Scientist: The target is a lyase protein from Archangiaceae: MTLSAEKLLAIANNYWDSSKDFYLRQETSPRTERLQATWTRELENVERWWSFRDDLQHSLPGFELKLMGSTADAGFRLIAYPILCTQLPRYNWSIVGCISILAPVYTVYAVEYDHTDGKRSQFKAIFEPTRPGMDFPVRVISRKIEETFGFSAVPSDIARTPIPLFVESKEPPHTTLFDALFTSEPASIP

The starting nanobody, numbered sequentially along its chain, is: QVQLQESGGGLVQAGGSLRLSCAASGRTVSRLALGWFRQAPGKEREFVAAIAWSGGYTNYADSVKGRFTISRDNAKNTVYLQMNSLKPEDTAVYYCAASFNFLDPNEFDYWGQGTQVTVSS

A model of the two together, with the target as the first chain:
């Protein structure tokens, strides 16, 4: 499939509404039902996702992977946390691979955070993960997704395209293709 | 921030039924899976059941499968645990818990105060 903002929007438009009318009337829209049905199918085959996490884990020494699924999202997330063996980490980021359940696309981004008393806080999404040390996990995650699923990476400029859809708490003009195809809260990780 | 309030605990005879409720509030409740855990005296807390907030997907511990049913009411932001065919070994403090990750029942980040369930012979 040739990736374009127009083609991806046409896909997203099947799953998200262009108004709040159903929400305000406390009704489930046909688009919401389609999203829920898609999640139901994916969760019925969730063993494929655990198998992928385990396979990816073997290719990422120095990282611990978590598989994350929130049915408010439009994709599964693979979160690679750096492992520190001997010292308190000054690594303040994790790499996230997000694989859409709506279209054959993925994205890889980073989440930055602070460490306070052994807890992470102040989470911030970084959509161009180019800092030192990020290249290896970004490259491995991207290759494994492409090898396993045959999916295409969405370029950052396409992903950030504003769209006229309501996605969870996001609304136009702030809603983007990223929100609709992956997650409207990219910084929300464990 | 997420706040969880359990209710519905109490004393019930073996073979009886009880329904627990968990009301969730906060800015991100629509993104959270809700679940139930229990802890008997002298034992570690164990997973009971979880439900995805928006998708209706459920997961149960083997020890309660077929006897317990988790459900939700979106209008009230409330999750229920219907407990049928109760046994004395179900006696425990039951905790409502919430997670960003429905897929791993051991990764719950937010916890309620607990409600006591006592099943007598």
């Amino acid at each position: 499939m040739t990736l374009s903002a127009e083609k991806l929007l046409a896909i997203a438009n099947n799953y998200w509404d262009s108004s709040k009318d159903f929400y305000l009337r406390q009704e489930t829209s046909p688009r919401t039902e389609r999203l829920q049905a898609t999640w139901t199918r994916e969760l019925e085959n969730v063993e494929r996702w655990w198998s992928f996490r385990d396979d990816l884990q073997h290719s990422l020494p120095g990282f611990e992977l978590k598989l994350m699924g929130s049915t408010a999202d439009a994709g599964f997330r693979l979160i690679a946390y750096p492992i520190l063996c001997t010292q308190l980490p000054r690594y303040n980021w994790s790499i996230v691979g997000c694989i859409s359940i709506l279209a054959p696309v993925y994205t890889v981004y980073a989440v930055e955070y602070d460490h306070t008393d052994g807890k992470r806080s102040q989470f911030k999404a970084i959509f161009e993960p180019t800092r030192p040390g990020m290249d290896f996990p970004v490259r491995v995650i991207s290759r494994k997704i492409e090898e396993t699923f045959g999916f295409s990476a969405v370029p950052s400029d396409i992903a950030r395209t504003p769209i006229p859809l309501f996605v969870e708490s996001k609304e136009p003009p702030h809603t983007t293709l990223f929100d609709a195809l992956f997650t409207s809260e990219p910084a929300s990780i464990p | 921030q997420v706040q969880l309030q359990e209710s519905g605990g109490g004393l019930v005879q073996a073979g009886g039924s009880l329904r627990l409720s968990c009301a969730a509030s906060g800015r991100t409740v629509s993104r959270l899976a809700l679940g139930w855990f229990r802890q008997a005296p002298g034992k570690e807390r164990e997973f009971v059941a979880a439900i995805a907030w928006s998708g209706g997907y459920t997961n149960y511990a083997d020890s309660v499968k077929g006897r317990f049913t988790i459900s939700r009411d979106n209008a009230k932001n409330t999750v229920y645990l219907q407990m049928n065919s109760l046994k004395p070994e179900d006696t425990a403090v039951y905790y409502c818990a919430a997670s960003f990750n429905f897929l791993d029942p051991n990764e719950f980040d937010y916890w309620g105060q607990g409600t006591q369930v006592t099943v007598s012979s």

Colleague: Every structure here is computed, and every binding outcome is inferred from those models rather than measured.

Scientist: The first step changes the binder's arginine 31 to leucine in CDR1, with phenylalanine 100 to isoleucine and leucine 103 to valine in CDR3. What happens?

Colleague: Together they are predicted to be deleterious, so the starting design stays. Neither version is placed reliably on the target, which leaves no contacts to explain the decline.

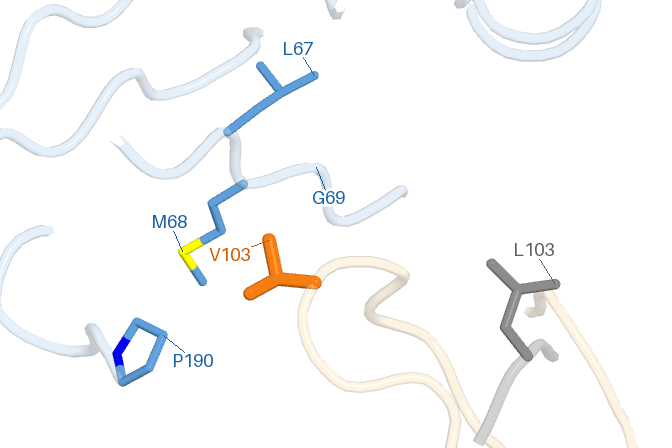
Leucine 103 to valine, with the old binder laid onto the new pose: old side chain gray, new one orange, and target Leu67, Met68 and Gly69 blue. Throughout, dashed lines are the polar contacts of just the one model drawn; some don't hold up in repeat predictions, and the text doesn't count them.

Scientist: What about arginine 31 to lysine with glutamate 107 to aspartate, in CDR3?

Colleague: That pair is predicted to be neutral and is not kept. Both mutations preserve charge, and the binder's placement remains uncertain.

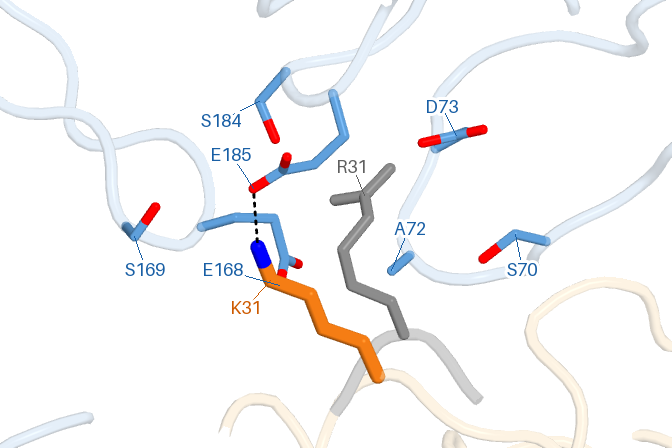
Arginine 31 to lysine, with target Asp73, Glu168 and Glu185.

Scientist: And serine 54 to threonine in CDR2, plus phenylalanine 102 to glycine and leucine 103 to glycine?

Colleague: This step is predicted to be deleterious, and the start still stands. Two glycines remove hydrophobic bulk and may loosen CDR3, but there is no dependable pose to confirm that.

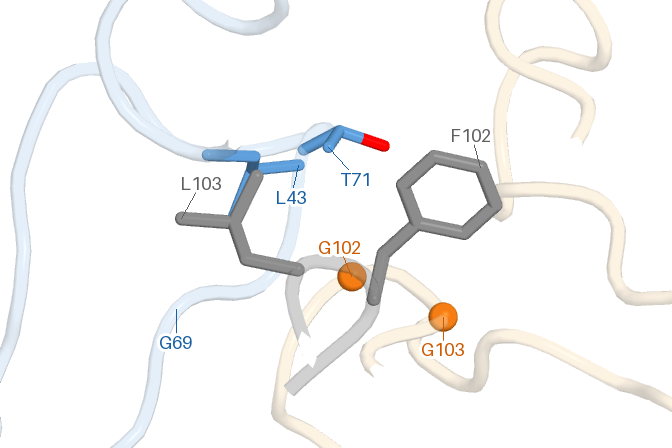
Phenylalanine 102 to glycine and leucine 103 to glycine, the old binder laid onto the new pose, with target Leu43, Gly69 and Thr71.

Scientist: How does phenylalanine 100 to tyrosine fare alone?

Colleague: It is predicted to be neutral and is left behind. Adding a hydroxyl to the ring does not settle where the binder sits.

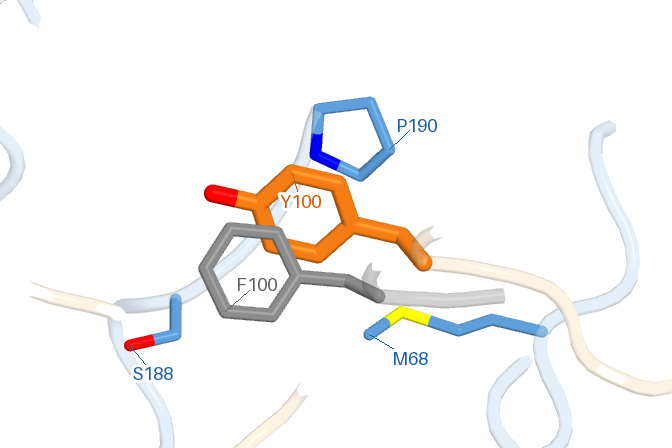
Phenylalanine 100 to tyrosine, with target Met68, Ser188 and Pro190.

Scientist: What about phenylalanine 100 to arginine with glutamate 107 to aspartate?

Colleague: The pair is predicted to be beneficial and gives the best design so far. A credible pose emerges, in which binder Arg100 forms a salt bridge with target Glu185 and hydrogen bonds to target Ser188. Binder Asp107 pairs with target Lys66. Complementary charges plausibly anchor CDR3, though this step doesn't separate the two mutations.

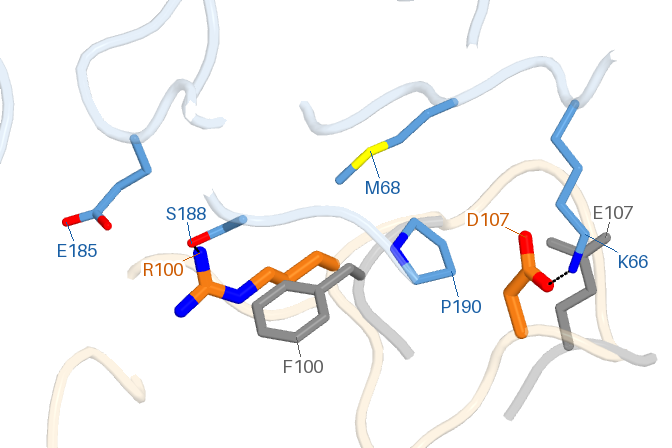
Phenylalanine 100 to arginine and glutamate 107 to aspartate, with target Lys66, Glu185 and Ser188.

Scientist: From there, what do arginine 100 to phenylalanine, leucine 103 to glycine and aspartate 107 to glutamate do?

Colleague: They are predicted to be deleterious and are dropped. The pose becomes uncertain again. Both salt-bridging residues revert, and the binder loses the leucine that rests against target Trp50, Leu67, Gly69 and Phe76. Any of these changes could contribute.

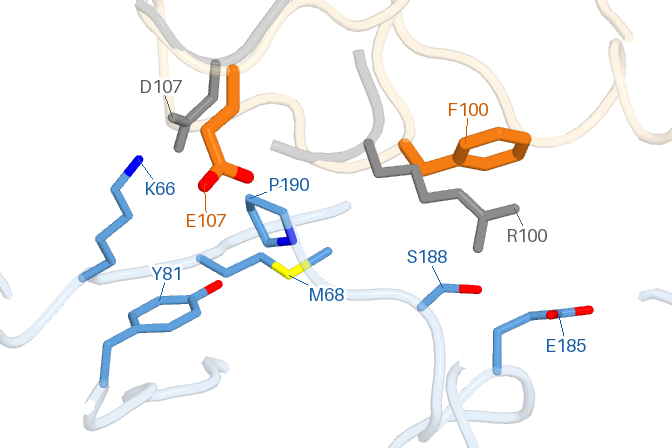
Arginine 100 to phenylalanine and aspartate 107 to glutamate, laid onto the earlier pose, with target Lys66, Glu185 and Ser188.

Scientist: And threonine 28 to isoleucine in CDR1, with alanine 52 to serine in CDR2?

Colleague: This combination is predicted to be deleterious, so it is not adopted. Beforehand, binder Thr28 only grazes target Glu185, and binder Ala52 lies against target Thr71. Afterwards no pose is reliable, which such modest contacts don't readily explain.

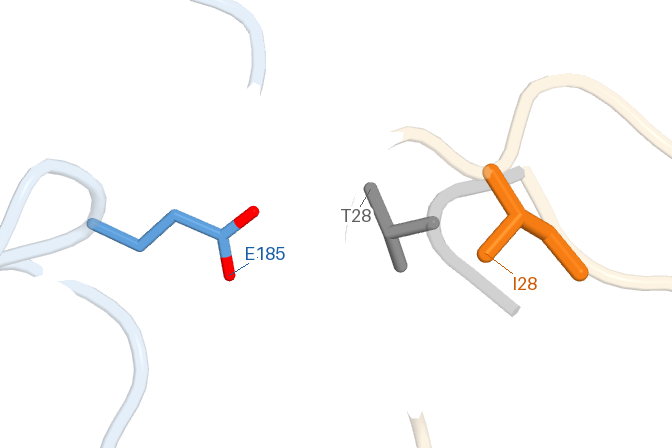
Threonine 28 to isoleucine, with target Glu185.

Scientist: Suppose threonine 28 to isoleucine and alanine 52 to serine come with threonine 58 to lysine, in CDR2?

Colleague: The trio is predicted to be beneficial, and all three carry forward. Binder Ser52 keeps the contact with target Thr71, Ile28 makes no lasting contact, and binder Leu103 gains packing against target Met68. Comparison with the previous step points to binder Lys58 as the difference. Yet neither residue at that position steadily touches the target, so its effect may be indirect.

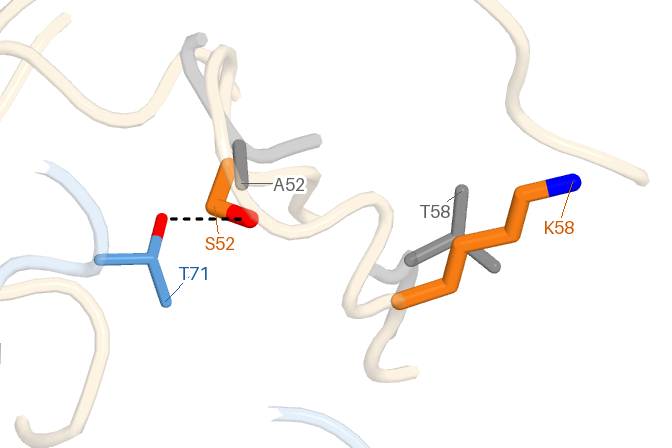
Alanine 52 to serine and threonine 58 to lysine, with target Thr71.

Scientist: What follows from arginine 31 to tyrosine and, in CDR3, asparagine 101 to tyrosine?

Colleague: They are predicted to be strongly deleterious and are discarded. In the best design so far, binder Arg31 forms a salt bridge with target Asp73 and hydrogen bonds to target Ser184. Binder Asn101 hydrogen bonds to the target backbone at Leu67 and Gly69. The variant has no trustworthy pose, perhaps because bulky rings cannot reproduce those polar contacts.

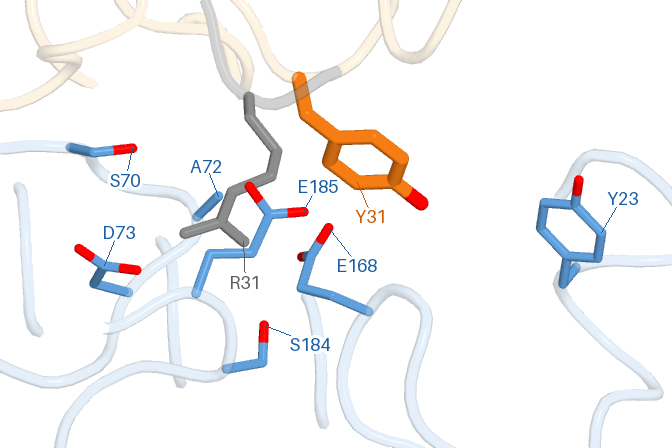
Arginine 31 to tyrosine, laid onto the earlier pose, with target Asp73, Ser184 and Glu185.

Scientist: How about arginine 100 to isoleucine with leucine 103 to phenylalanine?

Colleague: That step is predicted to be strongly deleterious, and neither mutation stays. The binder can no longer be placed with confidence. Isoleucine's side chain cannot replace the hydrogen bond that binder Arg100 now makes to the backbone of target Ile189. Phenylalanine might also crowd the patch around target Leu67, Met68 and Phe76, but the effects cannot be separated.

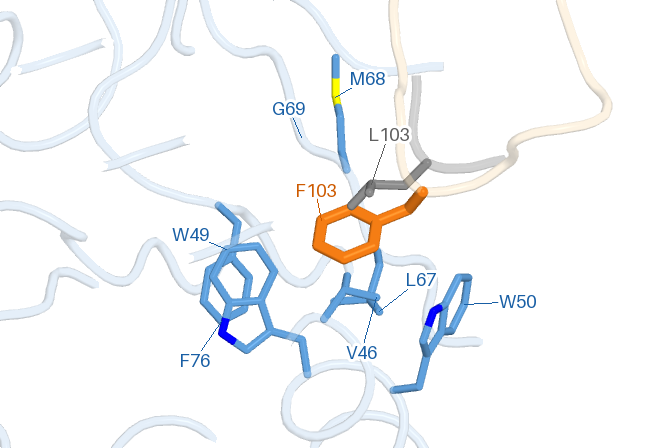
Leucine 103 to phenylalanine, with target Trp50, Leu67, Met68 and Phe76.

Scientist: And arginine 31 to aspartate, tyrosine 57 to valine in CDR2, and aspartate 107 to glutamate?

Colleague: Jointly they are predicted to be strongly deleterious and are set aside. No clear pose survives. An acid at binder position 31 could repel target Asp73, valine may not reach target Leu43 as tyrosine does, and the longer glutamate may disturb the pairing with target Lys66.

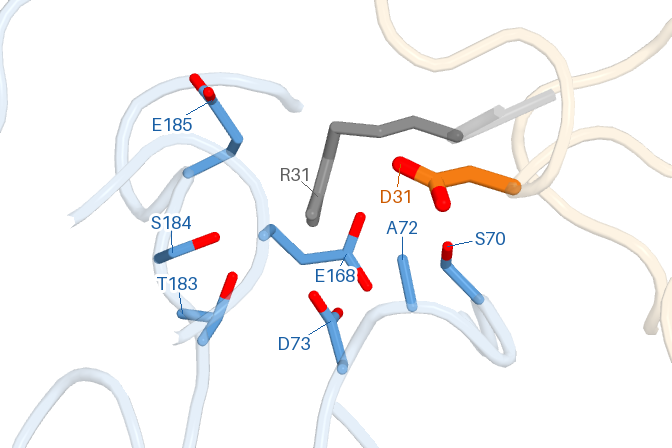
Arginine 31 to aspartate, with target Asp73, Glu168 and Glu185.

Scientist: What does arginine 31 to asparagine do by itself?

Colleague: It is predicted to be deleterious, so arginine stays. Asparagine touches target Thr71, whereas arginine engages target Ala72, Asp73, Ser184 and Glu185. This suggests that the acidic patch favors a long, positively charged side chain.

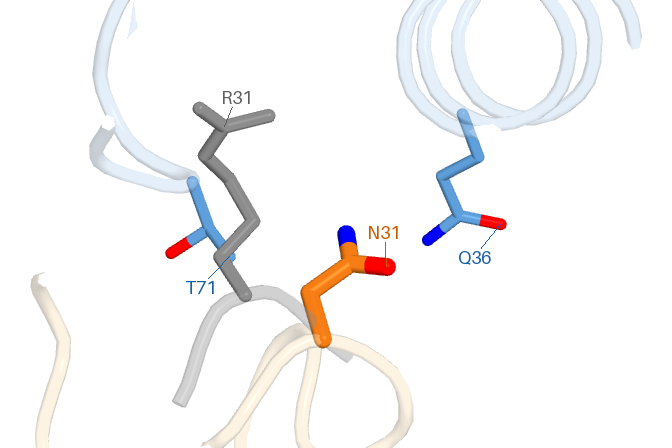
Arginine 31 to asparagine, the old binder laid onto the new pose, with target Gln36 and Thr71.

Scientist: And arginine 100 to phenylalanine alone?

Colleague: This reversal is predicted to be strongly deleterious and is not retained. The ring cannot hydrogen bond to the backbone of target Ile189, and the pose becomes doubtful. That supports a role for binder Arg100 itself, even with Asp107 in place.

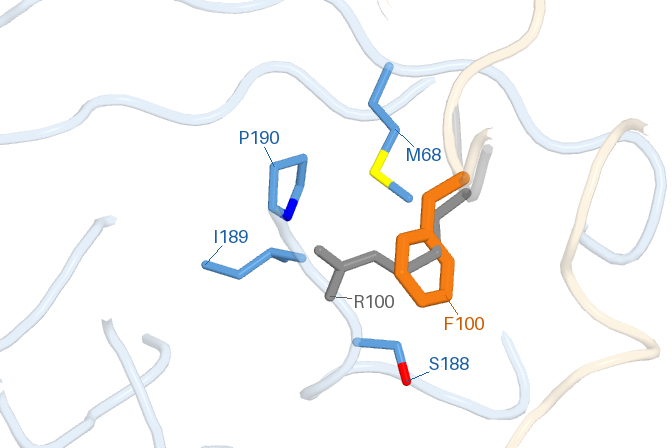
Arginine 100 to phenylalanine, with target Ser188, Ile189 and Pro190.

Scientist: What about arginine 31 to lysine with tyrosine 57 to isoleucine?

Colleague: These are predicted to be deleterious, leaving the best design so far unchanged. Binder Lys31 pairs with target Glu168 instead of Asp73, while binder Ile57 still meets target Leu43. Binder Trp53 gains contact with target Gln36, but binder Leu103 loses target Met68. Charge alone may not replace arginine in this design, although either mutation could be responsible.

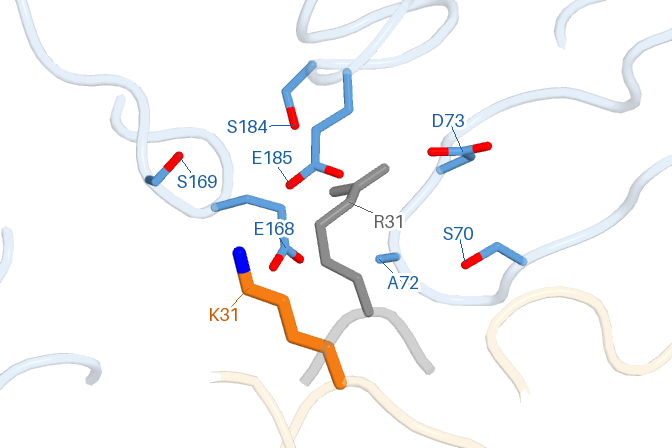
Arginine 31 to lysine, with target Asp73, Glu168 and Ser184.

Scientist: How does glycine 55 to isoleucine, in CDR2, fare?

Colleague: It is predicted to be strongly beneficial and is kept. Glycine has no persistent contact, whereas isoleucine nestles against target Gln36, Trp39 and Thr71, probably covering surface that was left open. Binder Ser54, Tyr57 and Asp107 also gain packing against target Ala72, Thr40 and Lys66, respectively, suggesting a closer overall fit.

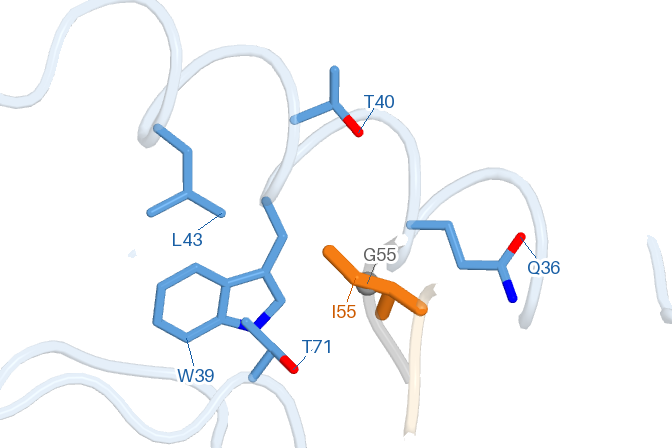
Glycine 55 to isoleucine, with target Gln36, Trp39 and Thr71.

Scientist: Which design is best overall?

Colleague: The one carrying Ile28, Ser52, Ile55, Lys58, Arg100 and Asp107, a set predicted to be strongly beneficial relative to the start, with a confidently modelled interface: QVQLQESGGGLVQAGGSLRLSCAASGRIVSRLALGWFRQAPGKEREFVAAISWSIGYKNYADSVKGRFTISRDNAKNTVYLQMNSLKPEDTAVYYCAASRNFLDPNDFDYWGQGTQVTVSS

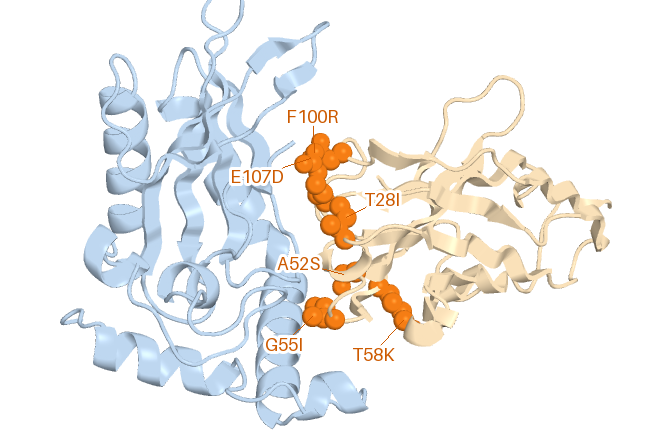
The whole final complex, with the target pale blue, the binder pale orange and side chains that differ from the start as orange spheres.

Scientist: So what does this target want from a binder?

Colleague: The predictions favor complementary charges around hydrophobic packing. On the polar side, they favor binder Arg31 against target Asp73 and Glu185, despite target Arg77 nearby, and binder Arg100 hydrogen bonding to target Ser188 and the Ile189 backbone. Binder Asp104 and Asp107 pair with target Lys66. Small polar side chains add hydrogen bonds: binder Ser52 and Ser54 to target Thr71, and binder Asn101 to the target backbone at Leu67 and Gly69.

For packing, they favor binder Ile55 against target Trp39, the aromatic binder Tyr57 and Phe102 against target Leu43, and binder Leu103 against target Leu67, Met68 and Phe76. Binder Lys58 appears helpful without a direct contact.

Single mutations argue most clearly against asparagine at binder position 31, glycine at 55 and phenylalanine at 100. Other replacements of Arg31, smaller residues at 57, a bulky ring at 101 and resizing Leu103 also look unfavorable, though that evidence comes only from combined mutations.